# Reading a Tryptophan Edge: a Minibinder on a Bacterial Phosphoesterase

## The site and the starting interface

Let's begin with a tryptophan. It stands on the surface of our target, a phosphoesterase from Verrucomicrobiota, at the end of an exposed strand, just before a turn containing an asparagine and a glycine. A large aromatic side chain in the open like this is an obvious place for a binder to rest. The binder here is a minibinder of 64 residues, and we follow it through a series of edits, each made on the best design so far, which I'll call the template.

Everything here, structures and outcomes alike, is computed by a model and not measured; the effects are plausible, but no experiment has checked them.

The target sequence: MSNQCSLGLIADTHGFVDPRIPAIFSGVNHILHAGDVGPESVLVELQRLAPTTAVIGNTDNLLTLPHSLVIDLFGCRFLLQHIVDPLHPTTELSQCIETARPDIIVFGHTHRPFIDWVNGRLYVNPGSAGKRRWDTQRSVAILHLFDEGPHVEFHTLPD

The starting binder, our first template: MRIRVRYGDNEFTVEANSRDDADPDAVVRITVRRGDREKTRTYRRSERGYLGEPMFRKALERLQ

A model of the two together, with the target as the first chain:
Amino acid sequence: MSNQCSLGLIADTHGFVDPRIPAIFSGVNHILHAGDVGPESVLVELQRLAPTTAVIGNTDNLLTLPHSLVIDLFGCRFLLQHIVDPLHPTTELSQCIETARPDIIVFGHTHRPFIDWVNGRLYVNPGSAGKRRWDTQRSVAILHLFDEGPHVEFHTLPD
Amino acid sequence: MRIRVRYGDNEFTVEANSRDDADPDAVVRITVRRGDREKTRTYRRSERGYLGEPMFRKALERLQ
């Protein structure tokens, strides 16, 4: 049977939910927020669109959320953590990956879209969804879990 | 392992043959499609940069 589940991937909102996000994420089955959320109102807004799971980032001071989270969704194991270097994982991250054996790692922090296979696992950074801070294009992503393999759409958020 | 990616007007397929990037036989095959044009190239894992926003543009240029 065809698997037609989709997830909204978002990070680095820093308190701003771009008004295009509701249309882009329309119909997703779940939202993963990879940290640097800002105020809780961001999560309240995203929850209206779909069930939302989030971790804290390095700038989140007032949220009671985990720094790292493993979650099974739609037959796929995700590791959600804000700060990840796919090429040079910390010892702690390496141990977590070895123990949890995630299929997909979703992260943020760099404000740069990223997608690649690293040692058999998919690493995805959806980019920064917040107000522009650097010479980096803002974006979110949609992950589709198809039987023939994952498909990721990056959606830029022009200023 | 296979991932399809849409970014702007470009579609990418990235296929890796190994779960161990240190394997000397590890390769990645990148197919880039824009409109009617399509190019495929295979890289050793050590030769390829990772896909990020600037690399989407560079991958297209390198596959022309």
């Amino acid at each position: 049977m065809s698997n037609q589940c989709s997830l909204g991937l978002i990070a680095d909102t820093h308190g701003f939910v771009d008004p295009r996000i509701p249309a882009i994420f329309s119909g997703v089955n779940h939202i993963l927020h990879a940290g640097d959320v800002g105020p809780e109102s961001v999560l309240v807004e995203l929850q209206r669109l779909a069930p939302t799971t989030a971790v804290i980032g390095n700038t989140d001071n007032l949220l009671t959320l985990p720094h790292s989270l493993v979650i099974d969704l739609f037959g796929c194991r995700f590791l959600l953590q804000h700060i990840v270097d796919p090429l040079h994982p910390t010892t702690e991250l390496s141990q977590c990956i070895e123990t949890a054996r995630p299929d997909i790692i979703v992260f943020g922090h760099t404000h740069r879209p990223f997608i690649d296979w690293v040692n058999g696992r998919l690493y995805v950074n959806p980019g920064s969804a917040g107000k522009r801070r650097w010479d980096t294009q803002r974006s979110v992503a949609i992950l589709h879990l198809f039987d023939e393999g994952p498909h990721v759409e990056f959606h830029t958020l022009p200023d | 392992m296979r991932i399809r990616v849409r970014y702007g007007d470009n579609e990418f397929t990235v296929e890796a043959n190994s779960r161990d990037d240190a394997d000397p036989d590890a390769v990645v095959r990148i197919t880039v499609r824009r409109g009617d044009r399509e190019k495929t190239r295979t890289y050793r894992r050590s030769e390829r940069g990772y896909l990020g926003e600037p690399m989407f543009r560079k991958a297209l240029e390198r596959l022309q």

The tryptophan is target W117. Around it the target offers two strand segments, F114 to V118 and G149 to F154, and a turn at N119 and G120. The binder lays its first strand, M1 to Y7, along the second segment, and the backbones of R4 and R6 hydrogen-bond with target P150, V152 and F154. Binder I3 and V5 cover oily residues, including target I115. A binder loop with R19 and D21 meets the N119–G120 turn. A second loop brings R45 and R48 to the acidic target D116, with Y50, L51 and F56 close by.

## The turn at N119 and G120

The first variant carries two edits, M1L and R19L. In the template, M1 rests on target W117 and G120, while R19 lies against G120 and hydrogen-bonds to its backbone through its side chain. The M1L and R19L variant, set against the template, is predicted to be a weaker binder of the target. L1 keeps W117 but loses G120. L19 still touches G120 without the hydrogen bond, and D21's backbone bond to N119 goes too. A likely reason is that leucine has no polar group to replace what arginine offered.

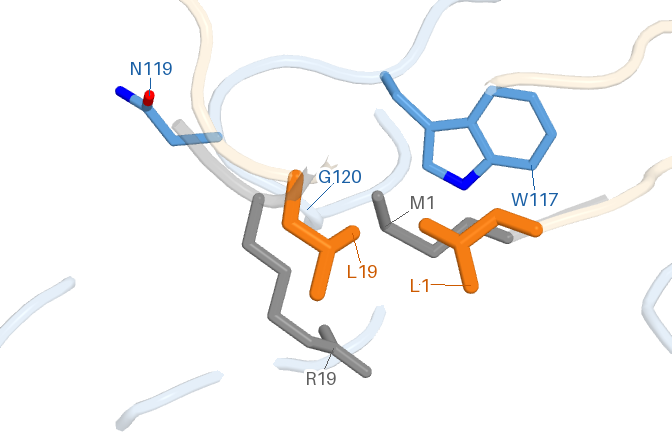
Close-up of the M1L and R19L edits near target W117, N119 and G120, with the old side chains in gray, the new ones in orange and the target's residues in blue. In every panel, a dashed line is a polar contact in that particular model; the description keeps to bonds found in a majority of the models.

The next variant stays at this turn with R19H and D21L. R19 is as before. D21 sits against target V118 and N119, and hydrogen-bonds to N119 through both its backbone and its side chain. In silico, R19H with D21L should lower affinity for the target by a large margin. H19 only grazes the turn, and L21 swings to the oily L87 and V118, leaving N119 behind. Probably the polar turn misses the polar partners it had; the two edits came together, so neither can be blamed alone.

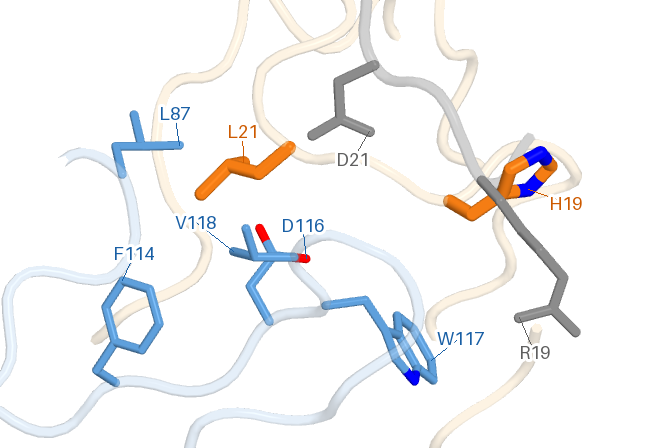
Close-up of R19H and D21L, the old binder laid onto the new pose, with target L87, F114, D116, W117 and V118.

## From the paired strand to D116

Now three edits at once: R4K, Y50A and L51E. R4 pairs with P150 and V152 through its backbone and rests on H151. Y50 covers target L87, F114 and D116. L51 touches I115 and pairs with it, backbone to backbone. It is the R4K, Y50A and L51E variant whose binding is assessed here, and that predicted binding is weaker than the template's. K4 keeps every contact R4 had, while A50 and E51 keep none. The loss probably lies in the loop, where alanine is small and glutamate is a poor match for oily I115, though the edits are not separated.

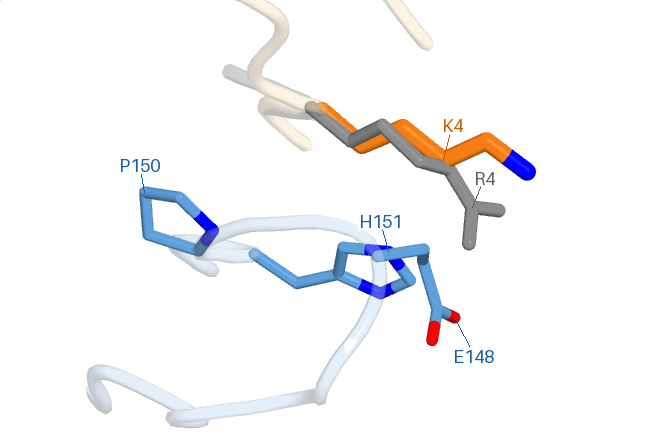
Close-up of the R4K edit, with target E148, P150 and H151.

Next come A22L and R45E. A22 merely grazes target N119. R45 does much more: it forms a salt bridge with D116 and hydrogen-bonds to the backbone of W117. Predicted binding with A22L and R45E worsens greatly. The model finds no placement it trusts, so there are no new contacts to read. The plain suspicion is charge: R45E sets an acid where a base had faced the acidic D116.

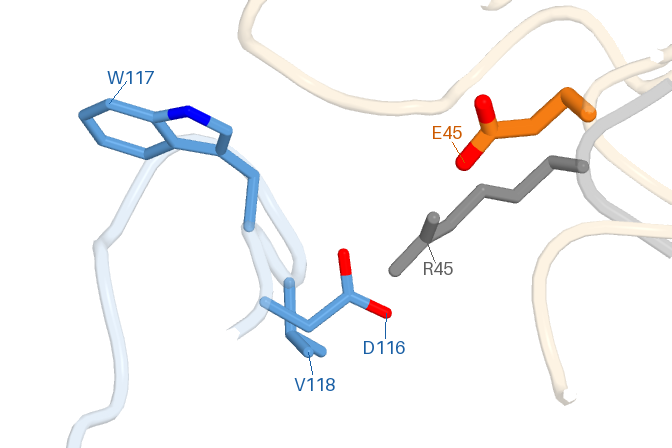
Close-up of the R45E edit, with target D116, W117 and V118.

## Along the first strand

Back to the strand, with M1E, R4E and D20S. M1 rests on W117 and G120, R4 pairs with P150 and V152 beside H151, and D20 has only a glancing touch on N119. If this binder is edited by M1E, R4E and D20S, it is expected to bind the target far less strongly. Again the model cannot settle on a reliable complex. Two new acids on a strand that runs near target E148 and E153 may simply be unwelcome, but the trio gives no way to apportion the damage.

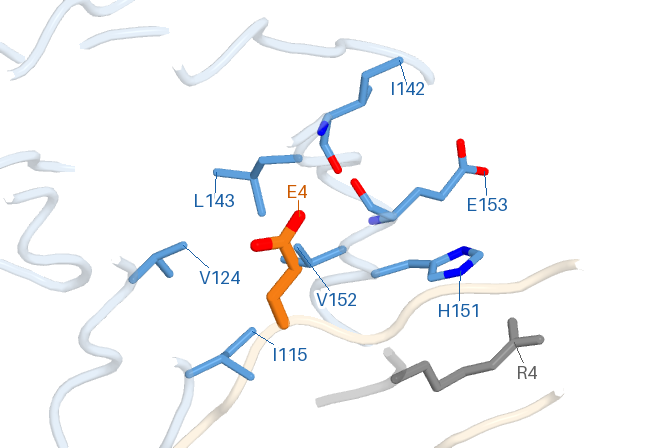
Close-up of the R4E edit, the variant laid onto the earlier design's pose, with target I115, V124, I142, L143, H151, V152 and E153.

The following pair is V5T and D20A. V5 nestles against target I115 and F154, both oily; D20 still has just its light touch on N119. The V5T and D20A variant, set against the template, is predicted to be a far weaker binder of the target. No dependable pose comes back. Threonine is more polar than valine, which may suit that greasy spot less well. D20 had little contact to lose, but its share remains untested.

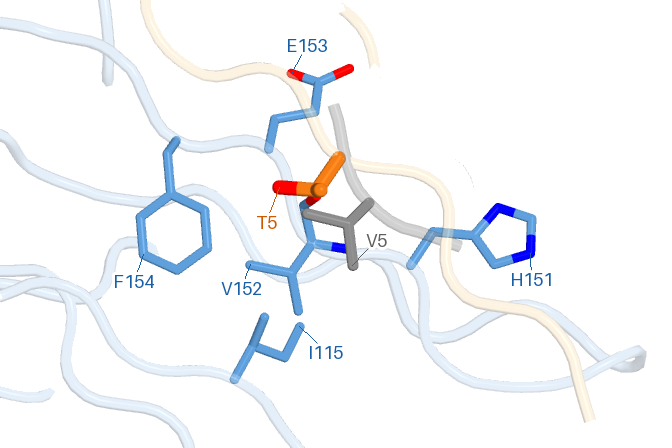
Close-up of the V5T edit, with target I115, H151, V152, E153 and F154.

## The D116 and I115 loop

Here the edits are A22M, R48E and L51A. A22 grazes N119, R48 makes a salt bridge with D116, and L51 holds I115 by side chain and backbone. In silico, A22M, R48E and L51A together should lower affinity for the target severely. The predicted complex is too uncertain to give contacts. Placing an acid near D116 invites repulsion, and that is the simplest inference, although L51A also trims an oily contact.

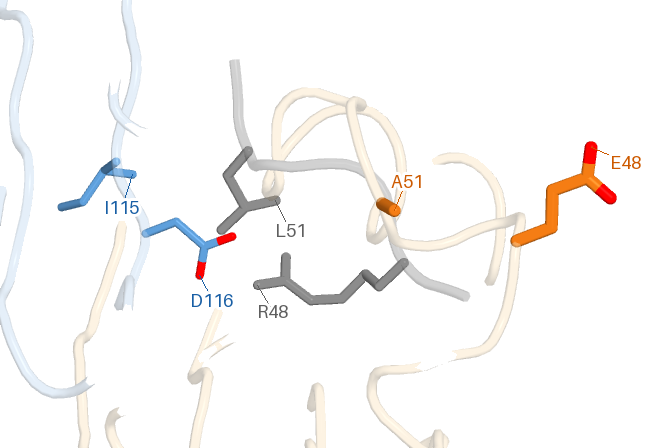
Close-up of the R48E and L51A edits, the variant laid onto the earlier design's pose, with target I115 and D116.

Stay with this loop for Y50L, joined by M1I. M1 covers W117 and G120; Y50 spreads over L87, F114 and D116. It is the M1I and Y50L variant whose binding is assessed here, and that binding is modelled as far weaker than the template's. I1 retains W117 but not G120. L50 grazes D116 and leaves L87 and F114. Leucine lacks tyrosine's broad aromatic ring, which may be why it covers so little, though M1I is in the mix too.

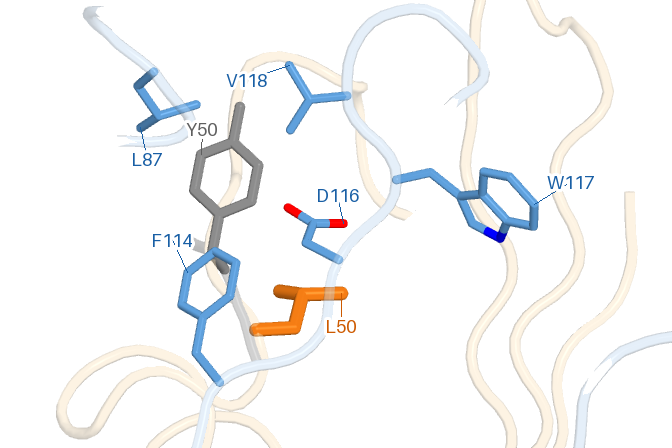
Close-up of the Y50L edit, with target L87, F114, D116, W117 and V118.

## Across both loops

A wider set comes next: R4H, R19Q and R48L. The three arginines serve, in turn, the strand beside H151, the backbone of G120 and the acid of D116. Predicted binding with R4H, R19Q and R48L worsens by a large margin. H4 matches all of R4's contacts. Q19, however, only grazes G120, and L48 has no lasting contact. M1 lets go of G120, and D21 keeps only its side-chain bond to N119's backbone. Y7 gains P113, evidently not enough. Leucine cannot make a salt bridge, so the loss at D116 is one plausible part of the cost.

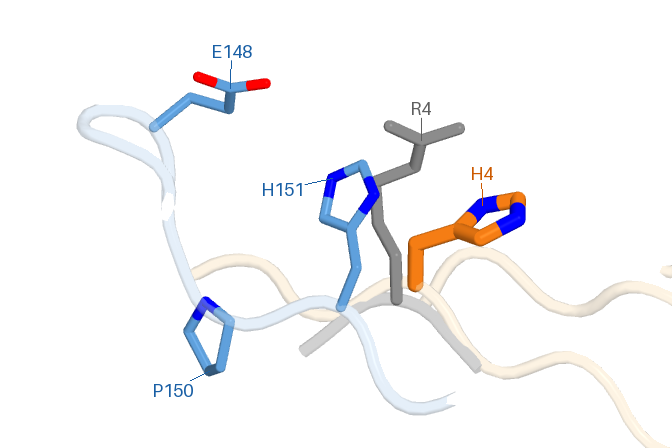
Close-up of the R4H edit, with target E148, P150 and H151.

The strand returns with M1I, I3E and R6M. I3 is the most connected residue here, touching target I115, W117, L122, P150 and H151. M1 sits on W117 and G120, and R6 pairs with V152 and F154 while lying against E153. If this binder is edited by M1I, I3E and R6M, it is predicted to bind the target far less strongly. The pose is not reliable enough to describe. A charged glutamate in I3's largely oily setting is the likeliest trouble, but it was not tried alone.

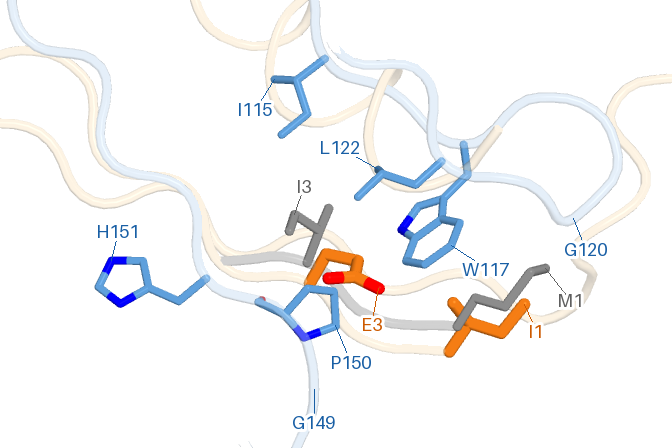
Close-up of the M1I and I3E edits, the variant laid onto the earlier design's pose, with target I115, W117, G120, L122, G149, P150 and H151.

Now M1Y and L51V. M1 has its usual seat on W117 and G120, and L51 its double hold on I115. The M1Y and L51V variant, set against the template, is predicted to be a far weaker binder of the target. Y1 still rests on W117 but not on G120. V51 drops I115 and lightly touches L87, while R19 loses its bond to G120's backbone. Valine is smaller than leucine, which may contribute, yet these contacts don't fully account for so large a drop.

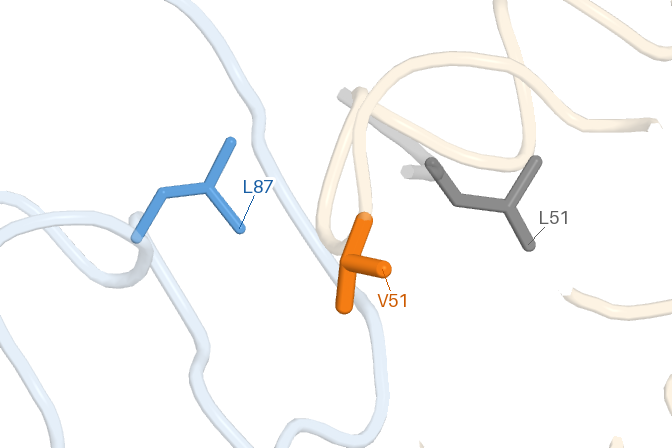
Close-up of the L51V edit, the old binder laid onto the new pose, with target L87.

The next three are M1Q, D20R and Y50R. M1 covers W117 and G120, D20 grazes N119, and Y50 covers L87, F114 and D116. In silico, M1Q, D20R and Y50R should lower affinity for the target sharply. There is no trustworthy pose to interpret. Charge alone would not predict trouble for an arginine near D116, so the lost aromatic cover over L87 and F114 is a better guess, offered cautiously.

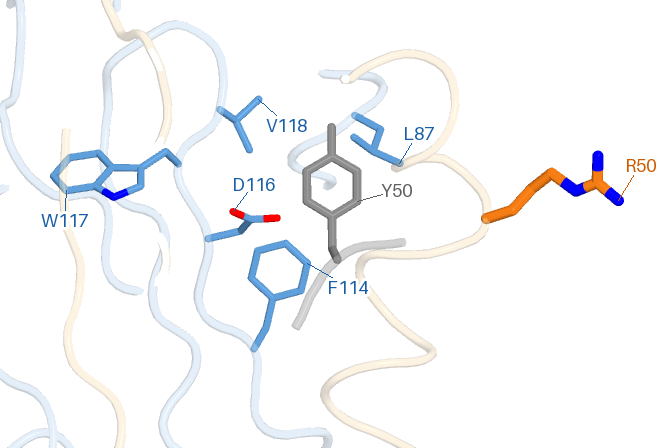
Close-up of the Y50R edit, the variant laid onto the earlier design's pose, with target L87, F114, D116, W117 and V118.

Another basic residue at position 50: Y50K, together with R48L. R48 is bridged to D116, and Y50 covers the same three target residues as before. It is the R48L and Y50K variant whose binding is assessed here, and that predicted binding is weaker than the template's. K50 holds L87 alone, and L48 has no steady partner. Y7 gains a hydrogen bond with Q137 and V14 meets W117, but R19 leaves G120 and D21 loses its backbone bond. The losses at the acid and the turn plausibly outweigh the gains.

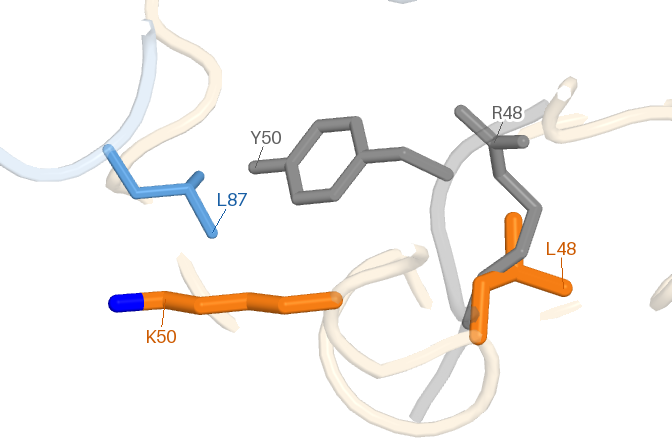
Close-up of the R48L and Y50K edits, the old binder laid onto the new pose, with target L87.

## Around P113, I115 and G120

We move slightly along the loop to G52P and F56Q. G52 has a faint touch on target P113 and F114, and F56 sits on I115. Predicted binding with G52P and F56Q worsens. P52 keeps a faint touch on F114, Q56 finds nothing lasting, and Y7 picks up P113. The likely cost is at position 56, where a polar glutamine replaces an aromatic ring beside an oily isoleucine; proline's effect is not isolated.

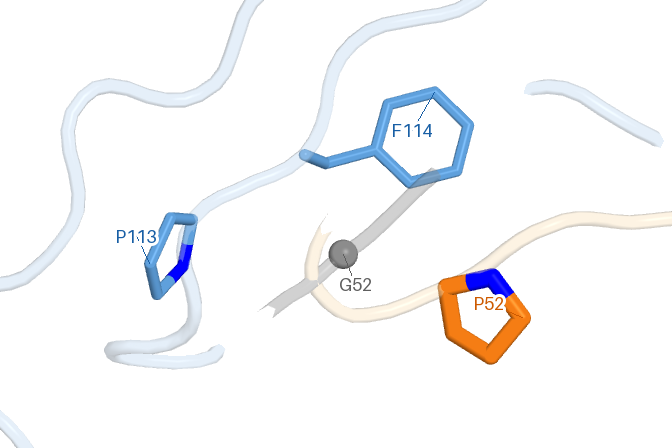
Close-up of the G52P edit, with target P113 and F114.

Next, V14A, R19Q and R48Q. V14 only brushes W117, R19 serves G120, and R48 bridges D116. If this binder is edited by V14A, R19Q and R48Q, it is expected to bind the target about as strongly, so the template stays as it is. A14 sits on W117, Y7 reaches P113, and Q19 touches G120 and pairs with it through the backbone. Q48 has no steady contact. The new contacts may offset the lost salt bridge, which suggests R48's charge can be spared in some settings.

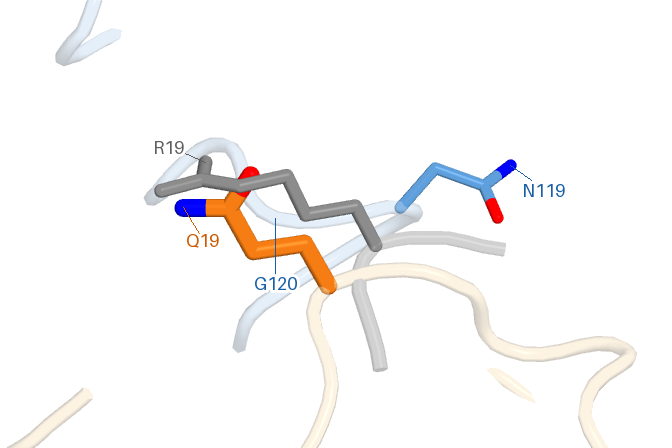
Close-up of the R19Q edit, with target N119 and G120.

## The strand beside H151

Now R4W, R6T and A16Q. R4 lies on H151, R6 lies on E153, and both pair with the target strand through their backbones; A16 rests on W117. The R4W, R6T and A16Q variant, set against the template, is predicted to be a stronger binder of the target. It becomes the new template. W4 keeps the strand pairing and covers E148, G149 and H151. T6 and Q16 retain the contacts of the residues they replace, and Y7 gains P113. The broad aromatic face of W4 is the likeliest help, but all three edits arrived together.

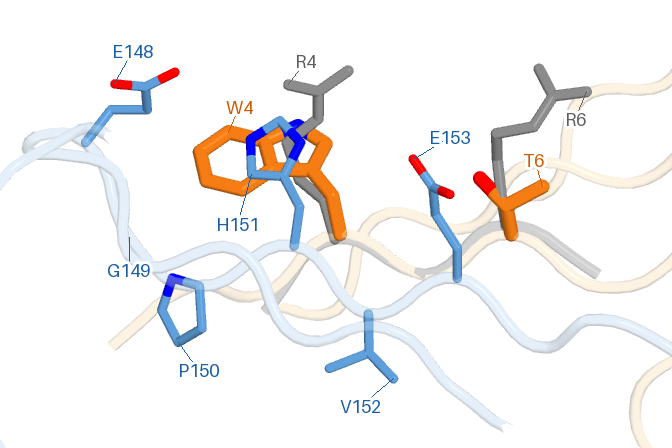
Close-up of the R4W and R6T edits, with target E148, G149, P150, H151, V152 and E153.

## Back at W117 and the turn

On this new template come M1R and E53S. M1 rests on W117 and G120, and E53 has no steady contact. R19 now pairs with G120 by backbone as well as bonding through its side chain. In silico, M1R with E53S should lower affinity for the target by a wide margin. R1 keeps both of M1's contacts and adds a hydrogen bond to G120's backbone, as does D21's side chain. R19, though, loses G120 entirely, and S53 only grazes R112, P113 and F114. Perhaps two positive arginines crowd one glycine; even so, the contacts alone don't explain the size of the fall.

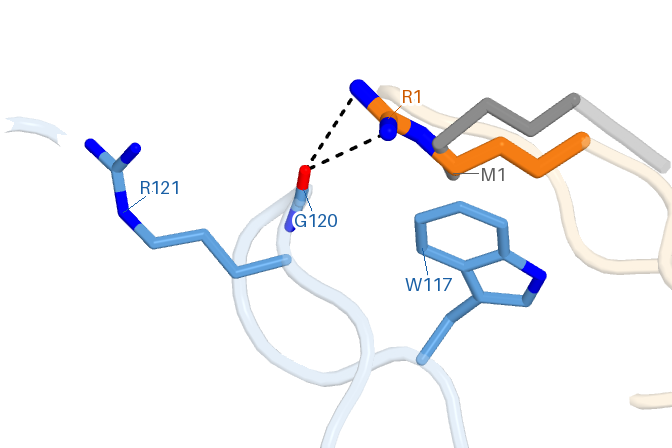
Close-up of the M1R edit, with target W117, G120 and R121.

The same neighborhood hosts Q16N and R19M. Q16 lies on W117, and R19 holds G120 with its own positive charge close to target R121. It is the Q16N and R19M variant whose binding is assessed here, and that computed binding is weaker than the template's. N16 stays on W117. M19 keeps the backbone pairing but not the side-chain hydrogen bond, and T6 loses E153. Removing a like charge near R121 evidently doesn't compensate; methionine's lack of a suitable polar group is the probable reason.

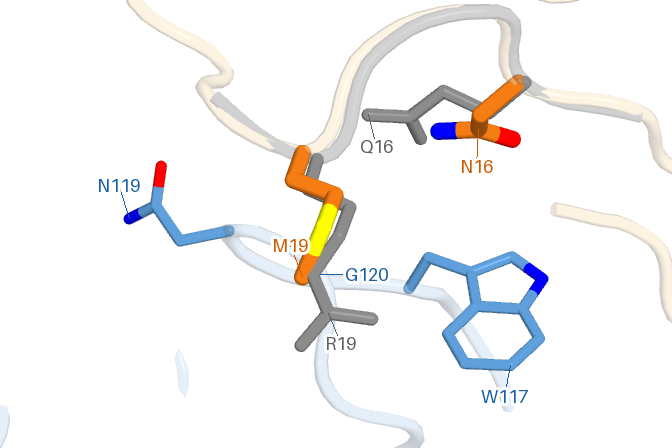
Close-up of the Q16N and R19M edits, with target W117, N119 and G120.

## The edge near P113 and F114

The last variant pairs G49H with E53S. G49 lightly touches D116, and E53 has no steady contact. Predicted binding with G49H and E53S improves, so this variant becomes the template. The contacts hardly say why: H49 has no lasting partner, S53 just grazes P113 and F114, and T6 loses E153. Removing an acid from a binder that faces several target acids might help, but that is a tentative reading.

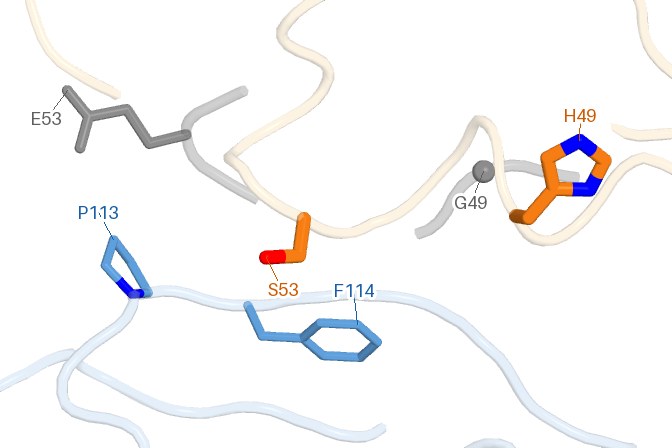
Close-up of the G49H and E53S edits, the old binder laid onto the new pose, with target P113 and F114.

## The whole interface, and what this target wants

That variant is the best overall, predicted to bind better than the starting design. It carries R4W, R6T, A16Q, G49H and E53S.

The final sequence: MRIWVTYGDNEFTVEQNSRDDADPDAVVRITVRRGDREKTRTYRRSERHYLGSPMFRKALERLQ

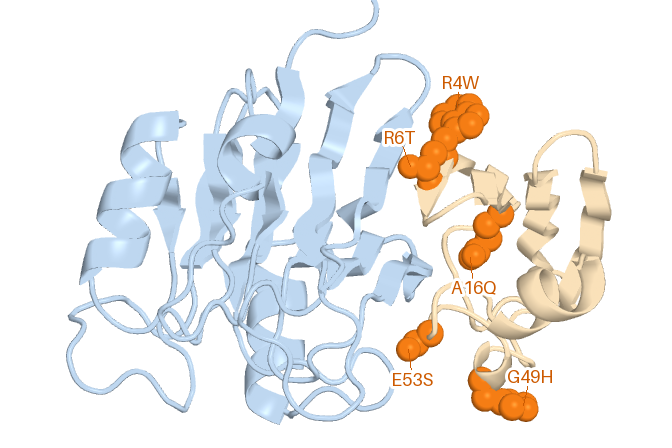
The whole final complex, with the target in pale blue, the binder in pale orange, and the side chains that differ from the start as orange spheres.

So what do the predictions favor? First, a paired strand with an oily inner face. Binder I3 and V5 cover the target's hydrophobic residues, and the polar or charged replacements tried there came in variants that fell far. Position 4 favors a broad aromatic: tryptophan came with a gain, while lysine, histidine and glutamate came with losses, always alongside other edits. Position 6 accepts threonine in the improved design, its backbone pairing intact.

At the W117 end, M1 remains the safest choice. Each replacement tried there came in a losing variant, though never alone. Position 16 can carry glutamine against W117.

At the turn, keep a side chain at 19 that can hydrogen-bond to G120, and keep D21 for N119. Arginine is favored at 19. Glutamine was tolerated once and failed once in different company, while leucine, methionine and histidine appeared only in weaker variants.

Facing D116, R45 is worth preserving. R48 is more negotiable: glutamine passed in one combination, and in the final model R48 rests on L87 instead of bridging the acid. Y50, L51 and F56 are best left aromatic or oily, since every substitution there accompanied a loss. For Y50 the case is less firm in the final design, where it no longer shows a steady contact.

Above all, be wary of adding acids. This surface presents D116, E148 and E153, and every variant that introduced a glutamate was predicted to be weaker. Most edits traveled in groups, so treat these as well-founded leanings, and test single changes before trusting any one of them.